A minibinder for ribosomal protein uS8, one change at a time

The starting design is a helical minibinder of 63 residues, modelled against a surface of strands, loops and helix on the bacterial small ribosomal subunit protein uS8.

Target sequence: MNDRISDLLARLQNGIIARKETINVPVTKGNKGVLDILKREEMINGYENDPEDVTMFRVTYMYTDGEPEVSKFVRISKPGLRKYVTAKDIKPVMNGRGISIISTSQGLMSGAVAKSKKLGGELICEIW

Starting binder sequence: NELALTPAEQRFSDEFLSPPFREELAGDPERYLESILRVAEAMGEESFREIVAGARERLERAR

The two are predicted to dock like this:
Amino acid sequence: MNDRISDLLARLQNGIIARKETINVPVTKGNKGVLDILKREEMINGYENDPEDVTMFRVTYMYTDGEPEVSKFVRISKPGLRKYVTAKDIKPVMNGRGISIISTSQGLMSGAVAKSKKLGGELICEIW
Amino acid sequence: NELALTPAEQRFSDEFLSPPFREELAGDPERYLESILRVAEAMGEESFREIVAGARERLERAR
């Protein structure tokens, strides 16, 4: 992977730091997989194709009372140093207030979903 | 109809184009197929090669 996930996480992080309502990220399979998880976990309001640039998703952050629902996007496994976990070793993030994203044989999923399916894999990132 | 989506293009659209965007494109077949082409080209997956080639050829013939 050309570290497109690190680019995604950096864009998401920078948008929160700048307190933006929306940001653009490239349409890729990996990015869609991460965004689908974030939407399901209610960490973003959603995303849609940007009509001004169809190769981009426009992501809408979720803010509650002026505070973002997500404050941190941390890449764990990197091209130069991959990190893998077994299902048993998947731990809660921020005492259950955050999530991990695991790349499994069945695709990208949250750590909680991976653990419930007894799937290990590559620990892509942690988000809180 | 030269601009009607093939089954493969419909599956691509269902997976990678958001529902609001698909609704926006639903009145404009040329723009719809062009959007599929541009997204599929940008993603660069080998599995989309036939979609890219077919969509490009049909758009060129329609114009």

Phe16, in the binder's first helix, lies against target Lys29 and Lys32, and its backbone hydrogen-bonds to target Asn49. Binder Ser18, in the following loop, meets the strand carrying Asn49, with Phe21 of the second helix alongside. The third helix lays Arg38, Val39, Ala42 and Met43 across target Val27, Thr28, Val54 and Thr55, while binder Glu45 and Phe48 touch target Lys29. All structures and effects on binding here are computed, not measured.

I'd call the first candidate, Ser18Asn, neutral for predicted binding. The serine rests against target Glu48 and hydrogen-bonds to both the backbone and side chain of Asn49. Asparagine keeps the bond from its own backbone to Asn49 and exchanges the rest for a bond to the backbone of target Tyr47. The trade seems about even, and serine stays.

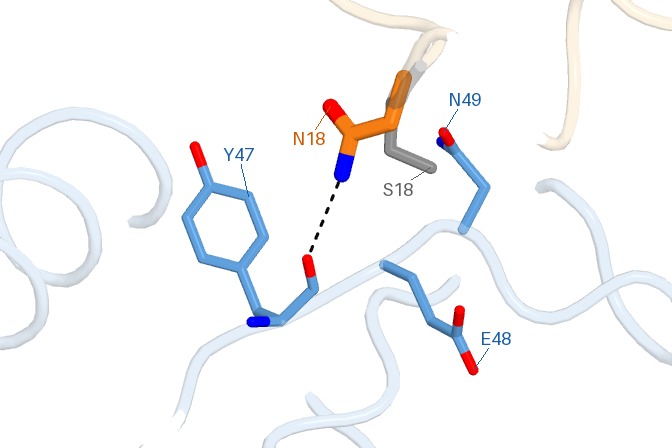
Ser18Asn, with the old side chain in gray, the new one in orange, and target Tyr47, Glu48 and Asn49 in blue. The close-ups each come from a single predicted structure, whose polar contacts are dashed; only those that persist from model to model count as bonds in the text.

For Ser18Tyr, the computed effect on binding is unfavorable. The binder can no longer be placed reliably, so there are no new contacts to read. My inference is that a large ring fits poorly where serine lets the loop lie close to the target strand.

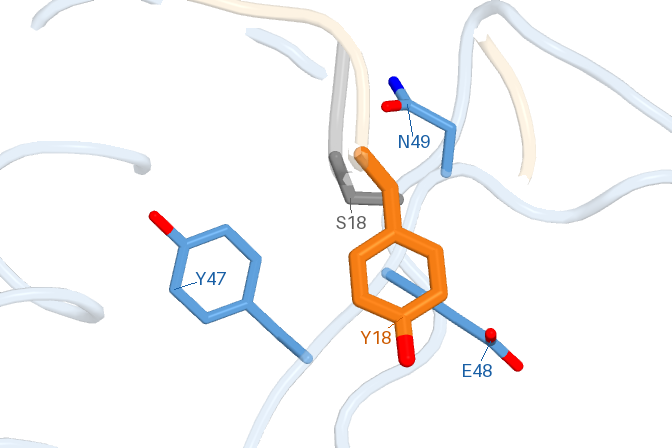
Ser18Tyr beside target Tyr47, Glu48 and Asn49.

Met43Trp is predicted to give a looser binder than the starting design. Methionine lies against target Val27 and Thr28, whereas the tryptophan candidate finds no dependable placement. A flexible, unbranched side chain can probably follow this surface in a way that a rigid indole cannot.

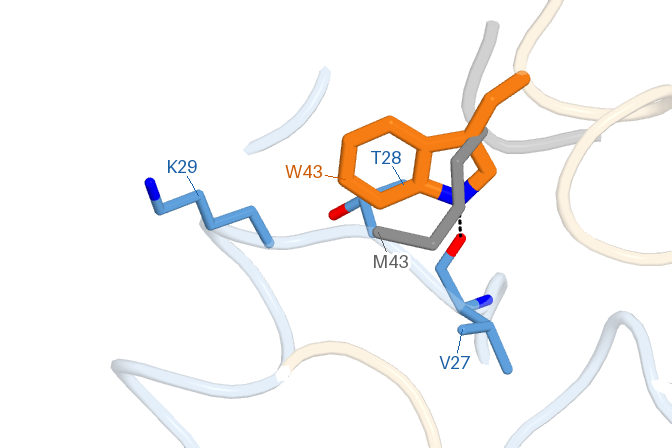
Met43Trp with target Val27, Thr28 and Lys29.

The modelled effect of Ser18Thr, judged against the starting design, is a large improvement in binding. Threonine preserves serine's hydrogen bonds to target Asn49 and its contact with Glu48, and also packs against Tyr47. The added methyl group plausibly buries more surface while helping to hold the hydroxyl in position. This becomes the best design so far, and Thr18 is carried forward.

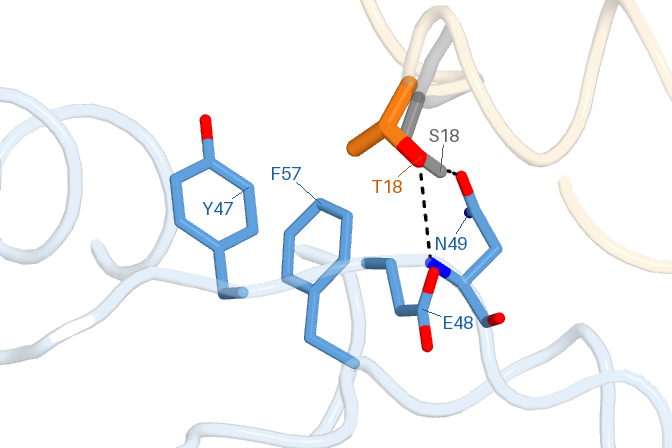
Ser18Thr among target Tyr47, Glu48, Asn49 and Phe57.

Bearing Met43Trp on top of Thr18, the binder is expected to bind much less strongly. Methionine's contacts with target Val27 and Thr28 again give way to an uncertain placement. The improved loop apparently cannot compensate for so bulky a residue in the third helix, and methionine stays.

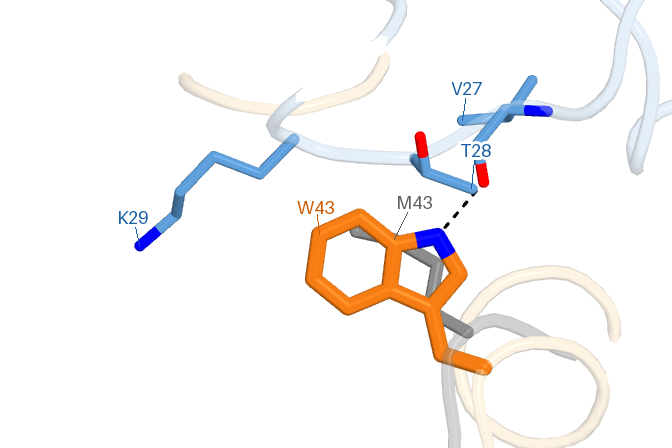
Met43Trp near target Val27, Thr28 and Lys29.

I'd rate Glu24His, in the second helix, a draw for predicted binding. The glutamate only grazes target Pro51, and histidine makes no lasting contact. There seems little to lose at this edge of the interface, and the change is not kept.

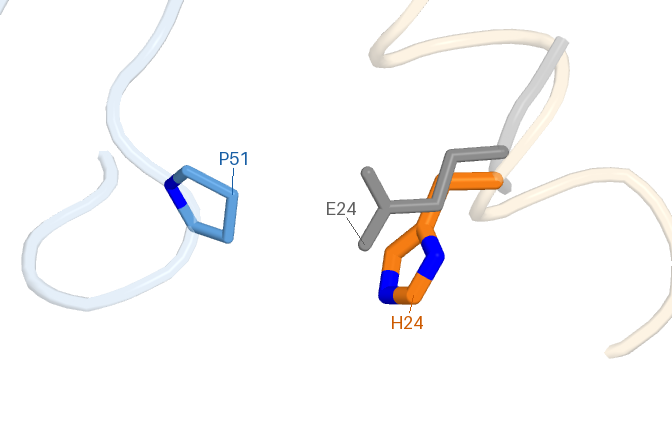
Glu24His and target Pro51.

For Glu45Phe, the computed effect on binding is strongly unfavorable. In the best design so far, this loop glutamate lies against target Lys29 and forms a salt bridge with it. Phenylalanine cannot pair with that positive charge, which may be part of the cost, but the candidate's placement is too uncertain to say what the ring does.

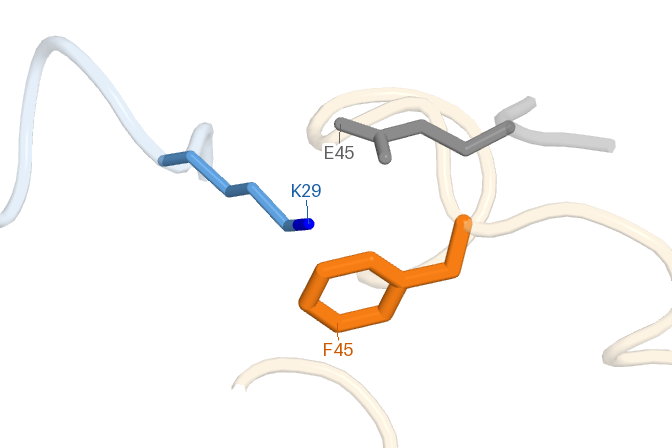
Glu45Phe laid onto the earlier design's pose, with target Lys29.

Thr18His is predicted to make a looser binder than the best design so far. Histidine still touches target Tyr47, and its backbone still bonds to Asn49, but the side-chain hydrogen bonds and the Glu48 contact are gone. Reaching Tyr47 therefore seems insufficient without the rest of what threonine supplies.

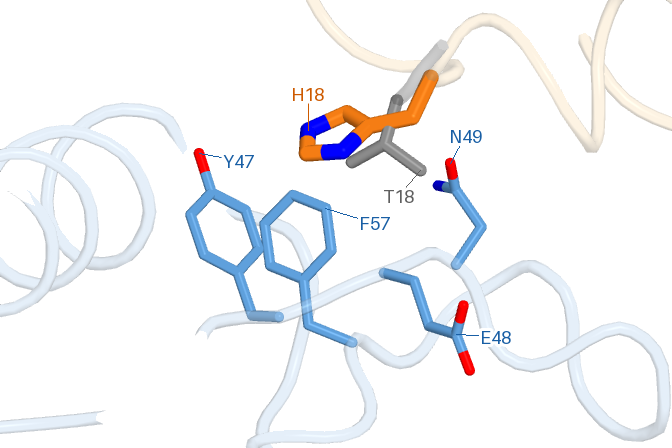
Thr18His with target Tyr47, Glu48, Asn49 and Phe57.

The modelled effect of Leu17Ala on binding is neutral. Either residue in this loop position only brushes target Asn49, so the leucine side chain appears to add little. Elsewhere, binder Glu45 stops packing against target Lys29 at no evident cost. Leucine stays.

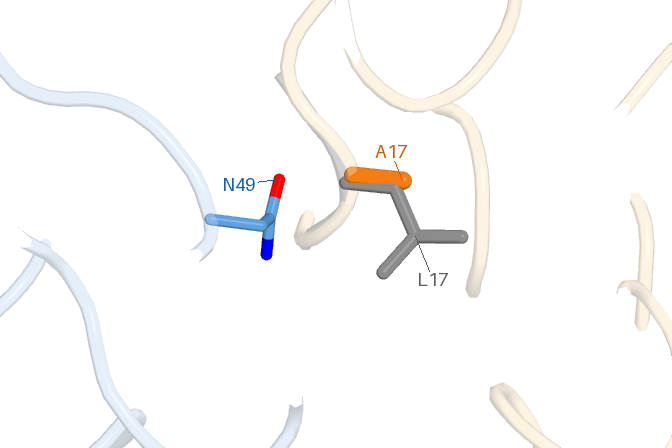
Leu17Ala next to target Asn49.

With Glu45Met, the binder is expected to hold the target less strongly. Methionine makes no persistent contact, so both the packing and the salt bridge with target Lys29 are lost. Taken with the phenylalanine result, this suggests that the position benefits from negative charge and has little use for a hydrophobic side chain.

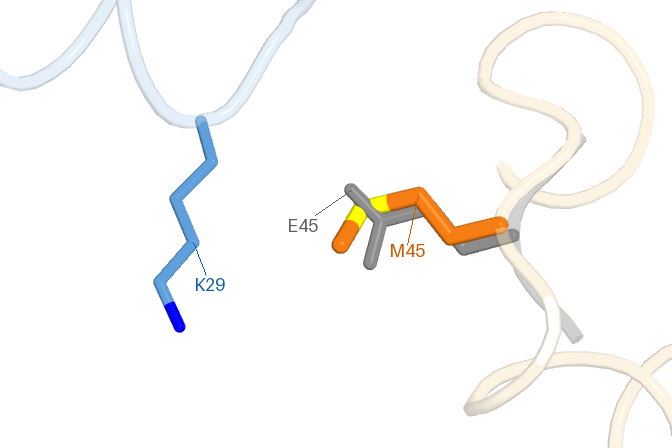
Glu45Met and target Lys29.

I'd call Leu33Ile, in the third helix, a loss for predicted binding. Neither residue keeps in touch with the target. Binder Glu45 loses its packing against target Lys29, but that also happens harmlessly with Leu17Ala, so the contacts don't explain the result. Isoleucine's branching near the backbone may simply suit the helix less well.

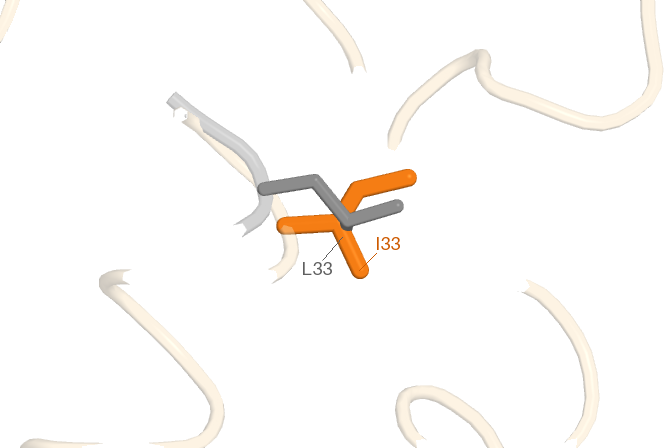
Leu33Ile, with no target residue close enough to be drawn.

For Ser47Glu, in the fourth helix, the computed effect on binding is favorable. Serine has no stable partner on the target, while the longer, charged glutamate forms a salt bridge with Lys29. Binder Glu45 also gains a salt bridge with target Arg4, and binder Glu15 comes against target Lys32. A better charge match to this basic patch is the likely reason, and Glu47 joins Thr18 in the best design so far.

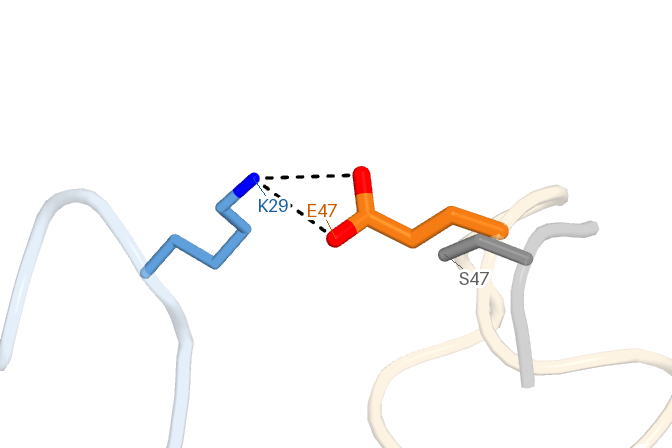
Ser47Glu beside target Lys29.

Glu24Met is predicted to leave that design neither tighter nor looser. Methionine packs against target Pro51, which glutamate scarcely reaches, but a small contact at the rim is apparently worth little. The change is not carried forward.

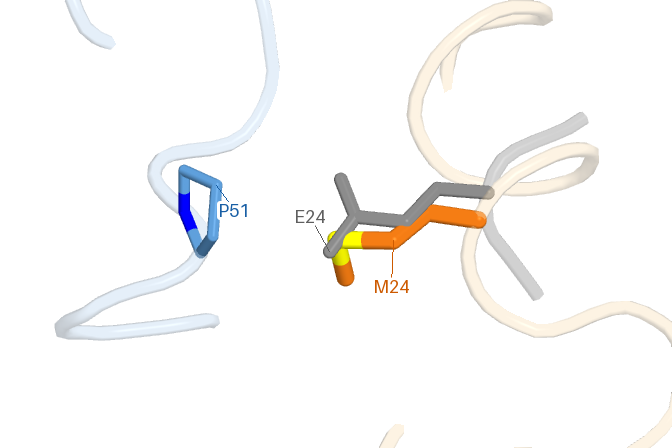
Glu24Met near target Pro51.

The modelled effect of Met43Gly is a reduction in binding. The glycine backbone hydrogen-bonds to target Arg4, but no side chain remains to cover Val27 and Thr28. The lost packing probably outweighs the new bond, and glycine may also loosen the helix. Alongside tryptophan, it suggests that this site can be underfilled as well as overfilled.

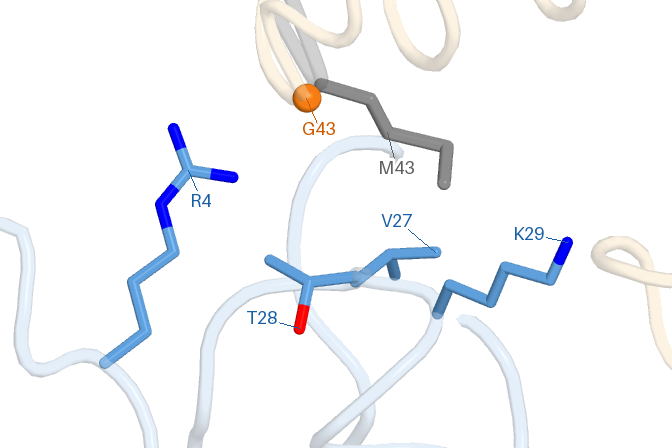
Met43Gly with target Arg4, Val27, Thr28 and Lys29.

Carrying Thr18His, now alongside Glu47, the binder is again expected to bind less strongly. Histidine retains only the packing against target Tyr47 and the backbone bond to Asn49. The added salt bridges elsewhere don't appear to make threonine's hydroxyl dispensable.

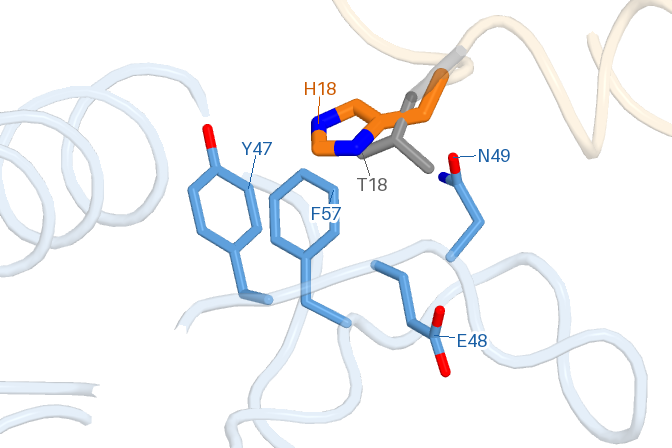
Thr18His among target Tyr47, Glu48, Asn49 and Phe57.

I'd call Phe21Ile a big winner for predicted binding. Isoleucine keeps phenylalanine's contacts with target Asn49 and Val54 and adds Pro51. Binder Arg38 leaves target Val54 for a salt bridge with Asp53, binder Val39 reaches target Thr55, and binder Glu47 now packs against target Lys29. Such scattered gains suggest that the smaller side chain lets the whole binder seat better. Ile21 is kept in the best design so far.

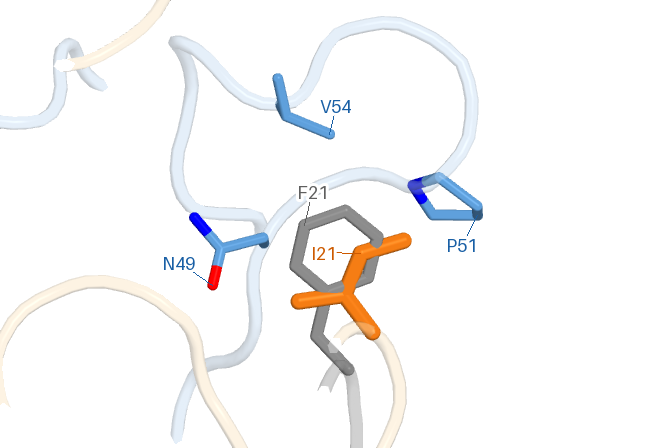
Phe21Ile with target Asn49, Pro51 and Val54.

For Glu24Asp, the computed effect on binding is neutral. Shortening the side chain preserves the charge and loses only a glancing contact with target Pro51. As with histidine and methionine, the position seems indifferent, and glutamate stays.

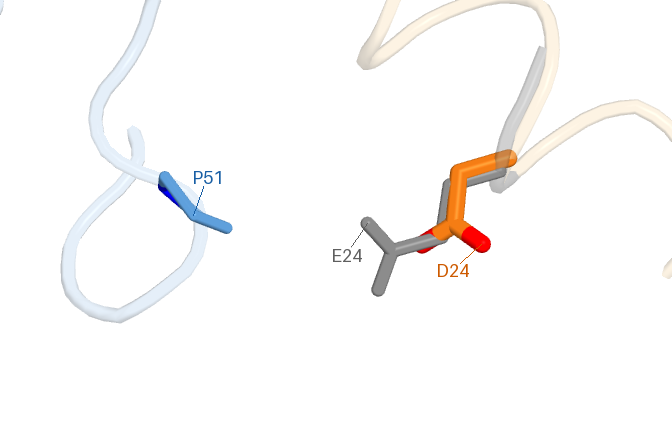
Glu24Asp and target Pro51.

Val39Leu is predicted to make the binder neither tighter nor looser. Both residues lie against target Val27, Val54 and Thr55. This largely nonpolar patch seems to accommodate the extra carbon without rewarding it, so valine is retained.

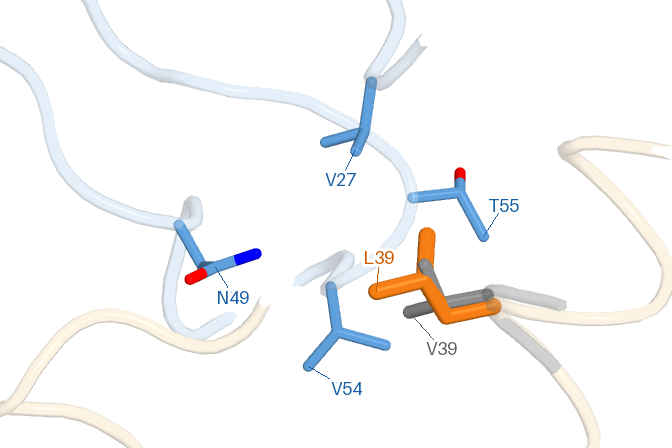
Val39Leu with target Val27, Asn49, Val54 and Thr55.

The best design overall combines Ser18Thr, Phe21Ile and Ser47Glu. Its predicted binding is far better than that of the starting design, and its interface is modelled with confidence.

Final binder sequence: NELALTPAEQRFSDEFLTPPIREELAGDPERYLESILRVAEAMGEEEFREIVAGARERLERAR

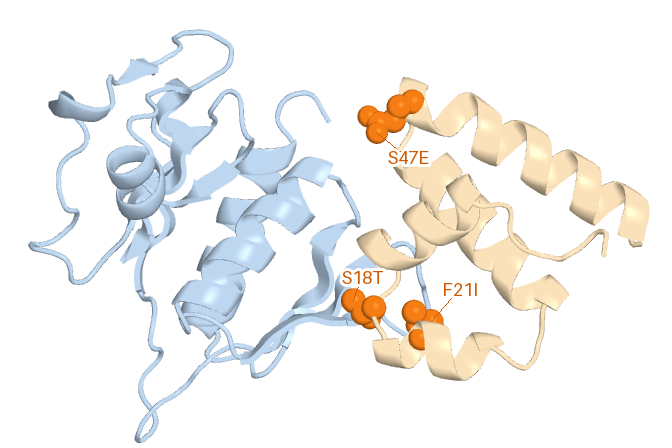
The whole final complex, with the target in pale blue, the binder in pale orange and the side chains that differ from the start as orange spheres.

The predictions favor a binder that lies close along the target strand from Tyr47 to Asn49. Binder Phe16 and Thr18 both bond to Asn49 through their backbones, and threonine's small, hydroxyl-bearing side chain adds hydrogen bonds and packing. At binder position 21, compact isoleucine is preferred to phenylalanine against target Asn49, Pro51 and Val54. Phe16 also covers target Val27, Lys29 and Lys32, though no candidate tests an alternative there.

Across target Val27, Thr28, Val54 and Thr55, the favored surface is nonpolar and moderate in size: valine or leucine at binder position 39 and methionine at 43, with the untested Ala42 beside them. Around that patch, the models pair opposite charges, setting binder Glu45 against target Arg4, binder Glu47 against target Lys29, and binder Arg38 against target Asp53.

Binder positions 17 and 24 make little difference among the residues tried. What the predictions advise against in the binder is an aromatic ring at 18, tryptophan or glycine at 43, a hydrophobic replacement for the acid at 45 and, for reasons the interface doesn't reveal, isoleucine at 33.